Design review of a minibinder against Clostridium FliW

The target was the flagellar assembly factor FliW from Clostridium: MELKEEVIKKSTKELEVTFKKALPGFDNLKKFVIIESEEYKPFCFLKSLEDKNISFVIISPFLVEEDYEFKLEDRIVNGLKVDDSKDILVYSTVTLNSDIRKITANLSAPIVINIKNGLGEQIILDNPKYRIKHQIKKEM

The starting design was a 68-residue minibinder: QARPRLRRDPDGGWRVTLDPPPPRPSPEDLLAILERIIDFIRRLNPGEDLFPDGEDYTVVPLTKPEPQ

Backbone model:
Amino acid sequence: MELKEEVIKKSTKELEVTFKKALPGFDNLKKFVIIESEEYKPFCFLKSLEDKNISFVIISPFLVEEDYEFKLEDRIVNGLKVDDSKDILVYSTVTLNSDIRKITANLSAPIVINIKNGLGEQIILDNPKYRIKHQIKKEM
Amino acid sequence: QARPRLRRDPDGGWRVTLDPPPPRPSPEDLLAILERIIDFIRRLNPGEDLFPDGEDYTVVPLTKPEPQ
Repeated sequence: MELKEEVIKKSTKELEVTFKKALPGFDNLKKFVIIESEEYKPFCFLKSLEDKNISFVIISPFLVEEDYEFKLEDRIVNGLKVDDSKDILVYSTVTLNSDIRKITANLSAPIVINIKNGLGEQIILDNPKYRIKHQIKKEM
Repeated sequence: QARPRLRRDPDGGWRVTLDPPPPRPSPEDLLAILERIIDFIRRLNPGEDLFPDGEDYTVVPLTKPEPQ
């Protein structure tokens, strides 16, 4: 059973995304769909439309890190054709591990999406506060 | 339903914030959901070890494997 079919049975929303630049490590993959389901909120899946074996677990970084904020350069805003802030979604990829204490979110490379046109881009932040391997539950 | 806000940065570009900030789920609640996601992925890939030698896994196989 494919993920899309199972998720569709449960009041889901889908948003197609076209990345202006391919994601690092996936040079020929630009077309994805974001699949949101009630069962796994607040997590979503970012599934390739071009390679059925490639998907990511994603979450809003605003739900993971208090006071999360970052700068979008004018080049990125213009390239995504953003007219209004209400048209922006932001996601971070999640790196899974069998040990839940090692599960991380990539807060240094958010994915920014214009929901009006489906254009997306992963950007790299240069703020050392935001880590590639931000633990979901910090060790004490 | 909260959406990011864009504020013009005096130095050029835009600052992206979420205002008002949403209530954040506890880390424990997030991990419980992630365990359910891992179980779902395992059901799609029966008999496979998704984390060989305890390795990280950023790309998830959300397509049922083809039979040999």

The binder's second strand paired with the target's backbone at Phe70 and Leu72. Its helix lay against a hydrophobic patch including the target's Tyr40, Phe43 and Ile103, and its long tail ran past the target's Leu96 and Ser55. Every structure and binding outcome here was computed, not measured. Swaps were all in the binder, and the contact partners named for them belong to FliW.

1. The first mutant changed tryptophan 14 to phenylalanine and leucine 44 to methionine. Trp14 had paired with the target's Leu72 backbone, touched Val77 and hydrogen-bonded to Asp74; Leu44 had no stable partner. Predicted affinity was higher, and this became the working design. Phe14 kept all but the Asp74 bond, and Met44 stayed off the interface, so the contacts did not explain the gain.

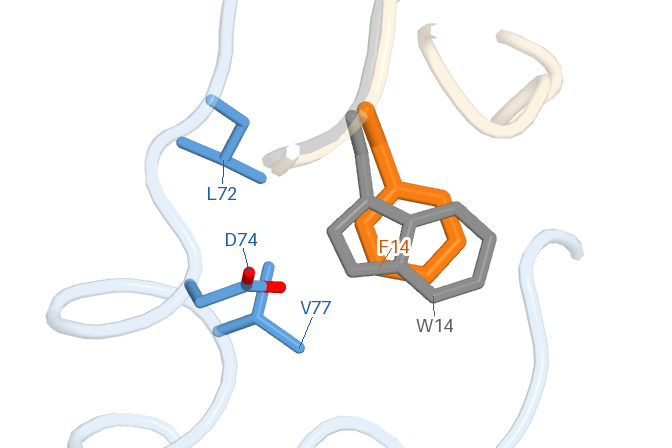
Tryptophan 14 to phenylalanine near the target's Leu72, Asp74 and Val77, with the old side chain gray, the new one orange and target residues blue. Here and below, any dashes link polar atoms that lie close in one sampled model; the text counts only contacts that most of the models share.

2. Proline 25 to glutamate came with leucine 34 to arginine. Pro25 had rested on the target's Leu63, and Leu34, in the helix, on Phe43 and Ile103. The mutant was a far poorer predicted binder. Glu25 lost its contact, while Arg34 kept both partners and bonded to the Ile100 backbone. Placing a charge among hydrophobic side chains was probably costly, though losing the rigid proline may also have mattered.

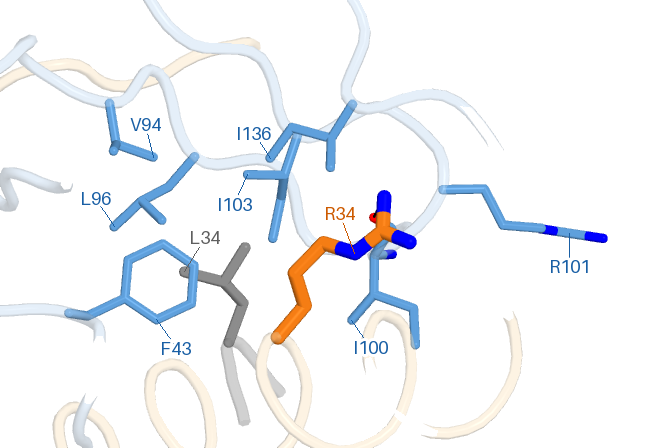
Leucine 34 to arginine among the target's Phe43, Ile100 and Ile103.

3. Glutamine 1 to asparagine and glutamate 28 to aspartate shortened two side chains. Gln1 had touched the target's Tyr91, and Glu28 had a salt bridge to Lys137. Predicted affinity was about the same, and the working design stayed. Asp28 preserved the bridge, and the contact Asn1 lost seemed dispensable.

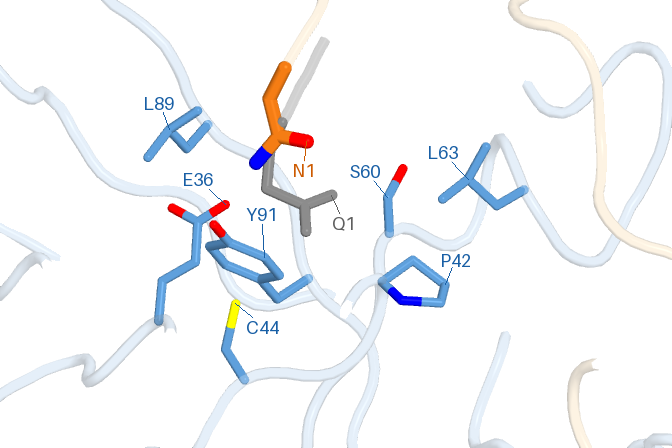
Glutamine 1 to asparagine, with the target's Leu89 and Tyr91.

4. Leucine 6 to arginine was paired with threonine 58 to aspartate. Leu6, on the first strand, had met the target's Ser85 and Ile88; Thr58, in the tail, had touched Phe56 and bonded to Thr95. Predicted affinity was lower. Arg6 made no lasting contact, and Asp58 held Thr95 but left Phe56. Either loss of nonpolar contact could have been responsible.

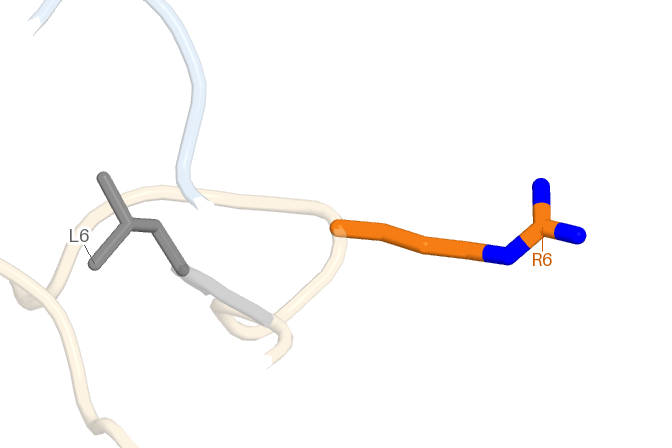
Leucine 6 to arginine, with the old binder overlaid on the new pose and no target residue near enough to draw.

5. Next came arginine 24 to histidine and phenylalanine 40 to valine. Arg24, in a loop, had touched the target's Leu63 and salt-bridged Glu66; Phe40, in the helix, had met Tyr40 and Phe45. The result was much lower predicted affinity. His24 traded the bridge for a bond to the Phe62 backbone, and Val40 traded Phe45 for Val7. The missing charge and aromatic ring were both plausible causes.

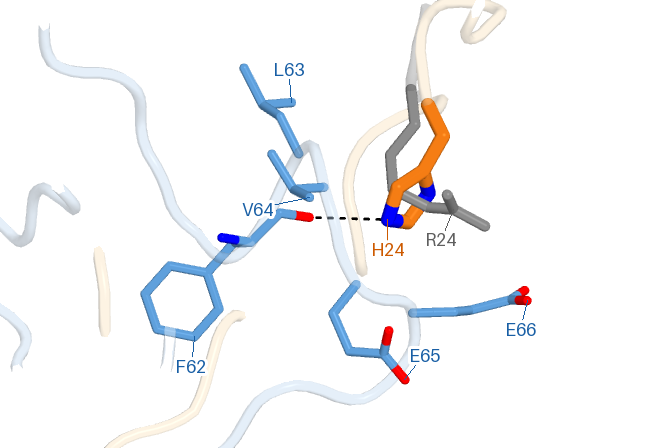
Arginine 24 to histidine beside the target's Phe62, Leu63 and Glu66.

6. This mutant carried valine 16 to threonine and proline 52 to methionine. Val16 had paired with the target's Phe70 backbone and leaned on Phe70 and Leu72; Pro52 only grazed Ser98. It was a poorer predicted binder. Thr16 kept the pairing and added a hydrogen bond but lost Leu72, and Met52 found no partner. A hydroxyl may have suited this nonpolar spot less than a methyl group.

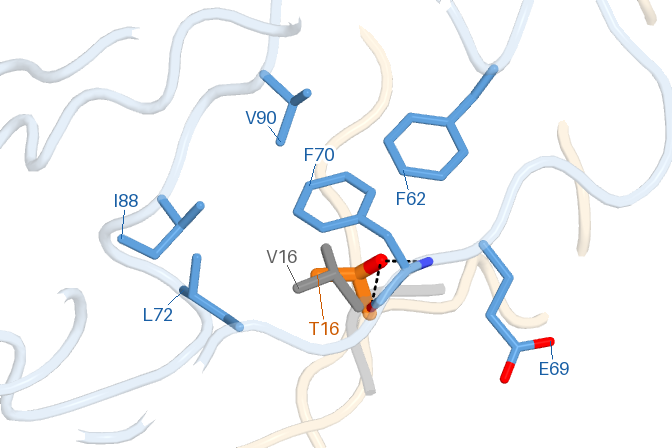
Valine 16 to threonine beside the target's Phe70 and Leu72.

7. Glutamate 35 to proline accompanied valine 59 to isoleucine. Glu35 had touched the target's Ile100, and Val59 had sat against Phe26, Ile54 and Phe56. Predicted affinity was far lower. Both new residues kept those partners, but the binder's Pro27, Leu31 and Ile37 lost contacts. Proline cannot donate a backbone hydrogen bond and probably distorted the helix, although crowding by Ile59 was not excluded.

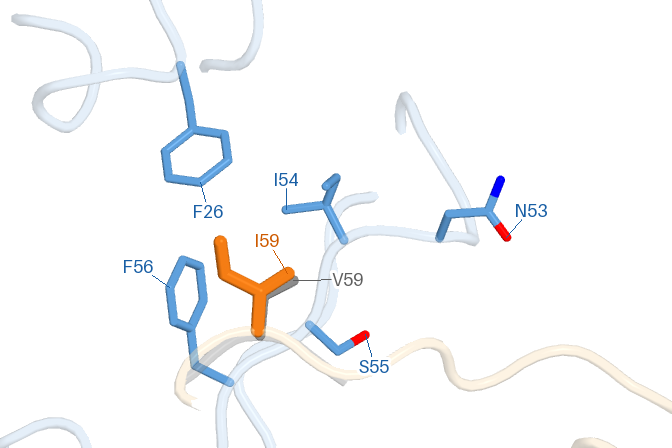
Valine 59 to isoleucine against the target's Phe26, Ile54 and Phe56.

8. Glycine 13 to proline and valine 60 to glutamate altered two backbone anchors. Gly13 had bonded to the target's Asp74, and Val60 had paired with Ser55. A poorer predicted binder resulted. Both bonds disappeared, and Glu60 merely brushed Phe26 and Phe56. Proline lacks the amide hydrogen that a bond to Asp74 needs, and glutamate likely suited the aromatic surroundings poorly.

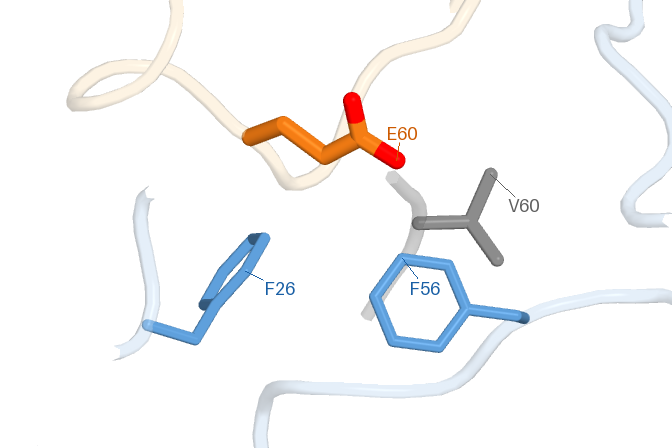
Valine 60 to glutamate near the target's Phe26 and Phe56, with the old binder overlaid on the new pose.

9. The swaps here were proline 27 to alanine and aspartate 56 to glutamate. Pro27, early in the helix, had touched the target's Lys137; Asp56 had engaged Thr95, Asn97 and Lys133. Predicted affinity came out lower. Ala27 kept its contact, and Glu56 kept the Lys133 salt bridge but lost the Asn97 hydrogen bond. The longer acid may have fitted less well, or alanine loosened the helix's start.

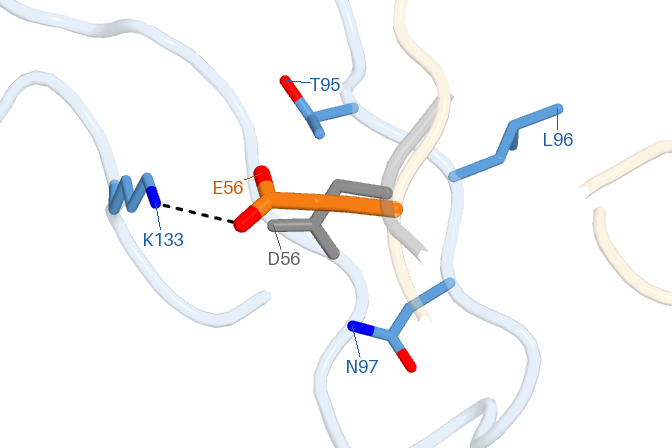
Aspartate 56 to glutamate near the target's Thr95, Asn97 and Lys133.

10. Leucine 34 to tyrosine was combined with glycine 54 to phenylalanine. Leu34 had contacted the target's Phe43 and Ile103, while Gly54 skimmed Asn97 and Ser98. This mutant had lower predicted affinity. Tyr34 left Phe43 for Leu96 and Ile100, both new residues bonded to Asn97, and the binder's Arg24 lost its salt bridge. The added bulk may have shifted the fit.

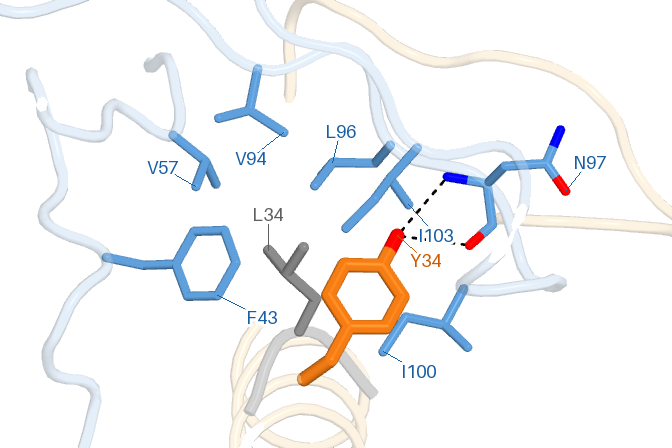
Leucine 34 to tyrosine among the target's Phe43, Leu96, Asn97 and Ile103.

11. Arginine 24 to lysine came with isoleucine 41 to leucine. Arg24 had touched the target's Leu63 and bridged to Glu66, and Ile41 just reached Leu96. The pair gave a poorer predicted binder. Leu41 remained marginal, while Lys24 met Leu63 and Val64 but lost Glu66. As with histidine, the bridge was gone, suggesting that arginine's reach and shape mattered beyond its charge.

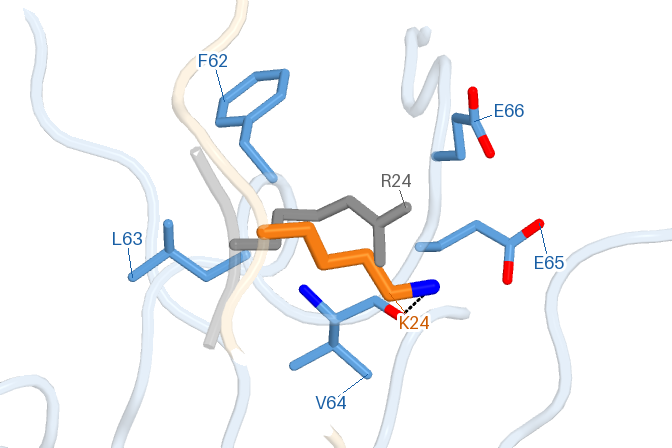
Arginine 24 to lysine beside the target's Leu63, Val64 and Glu66.

12. Arginine 8 to histidine joined phenylalanine 40 to histidine. Arg8 had salt-bridged the target's Asp74, and Phe40 had lain against Tyr40 and Phe45. Predicted affinity was lower. His8 lost its partner, and His40, like valine before it, exchanged Phe45 for Val7. Histidine, small and usually uncharged, probably replaced neither side chain well.

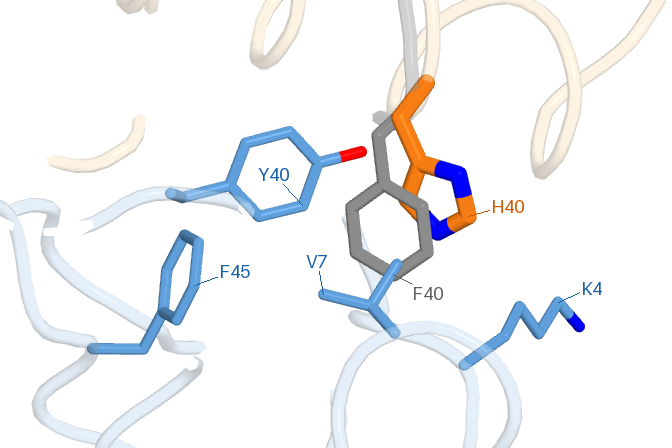
Phenylalanine 40 to histidine near the target's Val7, Tyr40 and Phe45.

13. Glycine 54 to aspartate and glutamate 66 to valine both lay in the tail. Gly54 had skimmed the target's Asn97 and Ser98, and the binder's Glu66 had no stable partner in the working design. The mutant was a better predicted binder and became the working design. Asp54 salt-bridged the target's Lys102, Val66 settled against Ile35, Tyr40 and Phe45, and the binder's Leu62 and Pro67 gained backbone bonds. The swaps probably anchored the tail, though their shares could not be separated.

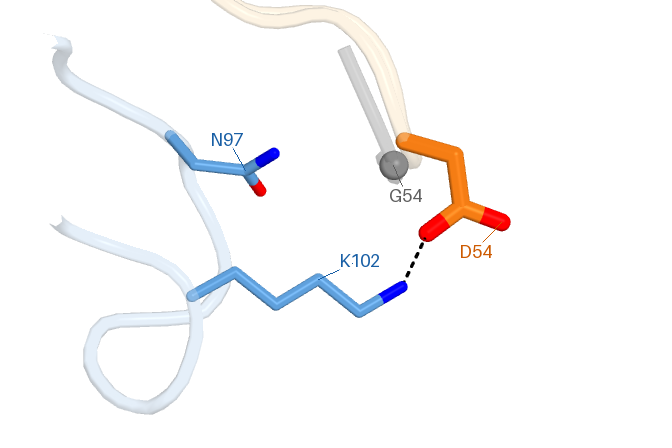
Glycine 54 to aspartate near the target's Asn97 and Lys102.

14. Phenylalanine 14 to tryptophan was tried with phenylalanine 40 to alanine. Phe14 had paired with the target's Leu72 and touched Val77, Asp83 and Asp84; Phe40 had rested on Tyr40. Predicted affinity was much lower. Trp14 lost the two aspartates, and Ala40 hardly reached Tyr40. Removing the ring at position 40 plausibly left a gap.

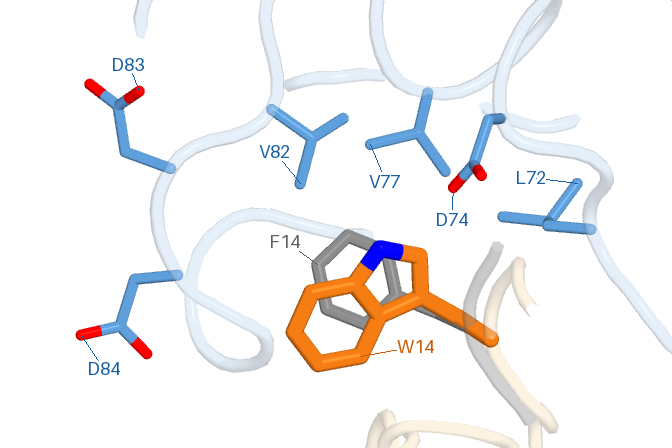
Phenylalanine 14 to tryptophan near the target's Leu72, Val77, Asp83 and Asp84.

15. Phenylalanine 14 to tryptophan recurred, now with aspartate 19 to glutamate. Phe14 had the same partners as before, and Asp19, in a loop, had none. Predicted affinity was essentially unchanged, so the working design stood. Trp14 again left the target's Asp83 and Asp84 but bonded to Asp74, and Glu19 stayed free. This pointed to Ala40 as the previous mutant's main liability.

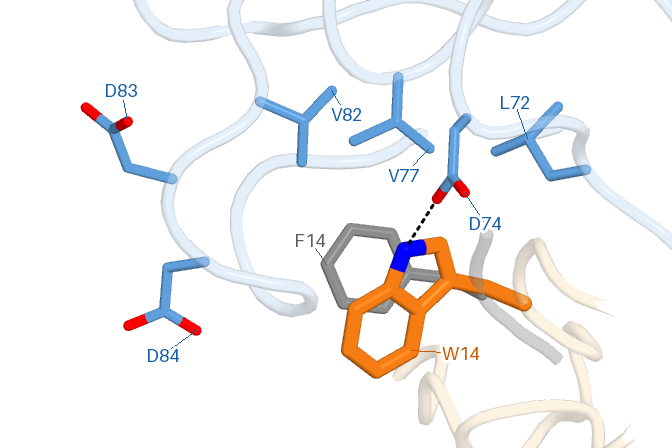
Phenylalanine 14 to tryptophan near the target's Leu72, Asp74 and Val77.

16. Glycine 13 to glutamate went with glutamate 55 to glutamine. Through their backbones, Gly13 had bonded to the target's Asp74 and Glu55 to Asn97. Predicted affinity held about level, and neither swap was kept. Gln55 retained its bond, while Glu13 lost Asp74 and only grazed Lys71. That bond seemed expendable, implicating Glu60 or proline's stiffness in mutant 8.

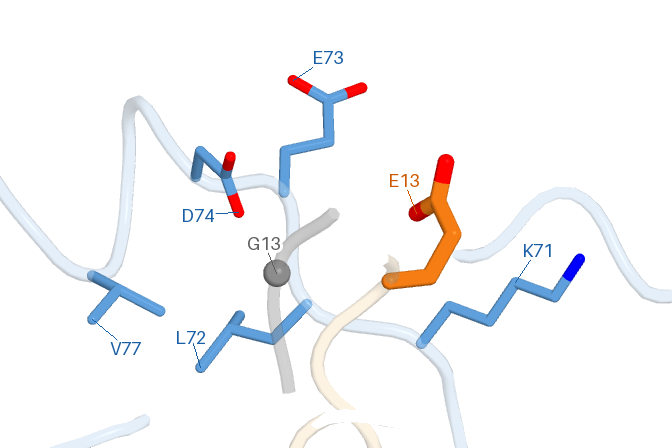
Glycine 13 to glutamate near the target's Lys71 and Asp74.

17. Phenylalanine 14 to histidine was paired with glutamate 55 to tyrosine. Phe14 had met the target's Leu72, Val77, Asp83 and Asp84, and Glu55 had bonded to Asn97. The mutant was a comparable predicted binder and was not adopted. His14 kept Leu72 and Val77 and bonded to Asp74, while Tyr55 lost its bond. Position 14 apparently accepted several rings that preserved the strand pairing.

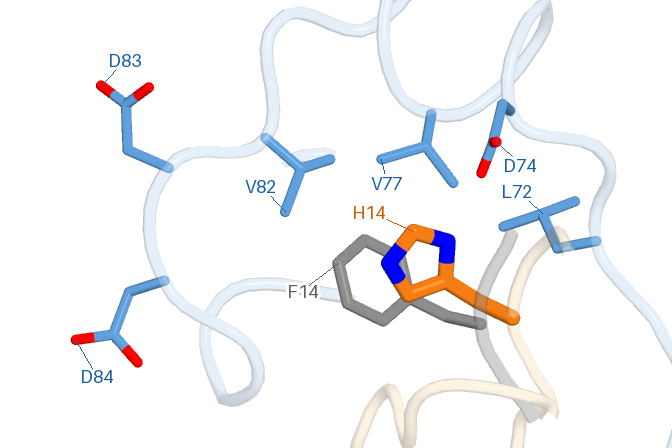
Phenylalanine 14 to histidine near the target's Leu72, Asp74 and Val77.

The best design was mutant 13, a far better predicted binder than the start, with a confidently modelled interface. It carried Phe14, Met44, Asp54 and Val66: QARPRLRRDPDGGFRVTLDPPPPRPSPEDLLAILERIIDFIRRMNPGEDLFPDDEDYTVVPLTKPVPQ

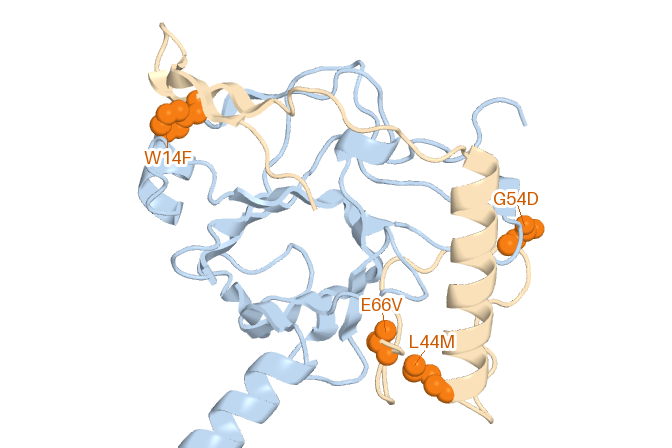
The final complex, with the target pale blue, the binder pale orange and side chains that differ from the start as orange spheres.

The predictions favored a binder that held FliW along strand, helix and tail, although paired swaps left each position's role an inference. On the strands, they favored nonpolar Leu6 and Val16, with a ring at position 14 against the target's Val77. In the helix, they favored Leu34 and Phe40 against the target's Phe43 and Tyr40; the binder's Leu30, Leu31, Ile33 and Ile37 also lined this face but were never varied. In the tail, they favored Thr58, Val60 paired with the target's Ser55, and a hydrophobic residue at 66. The preferred charges were the binder's Arg8, Arg24, Asp54 and Asp56, opposite the target's Asp74, Glu66, Lys102 and Lys133. The swaps to avoid, by these predictions, were those that put charged or polar groups into hydrophobic contacts, shrank Phe40, replaced Arg24 or placed proline in mid-helix.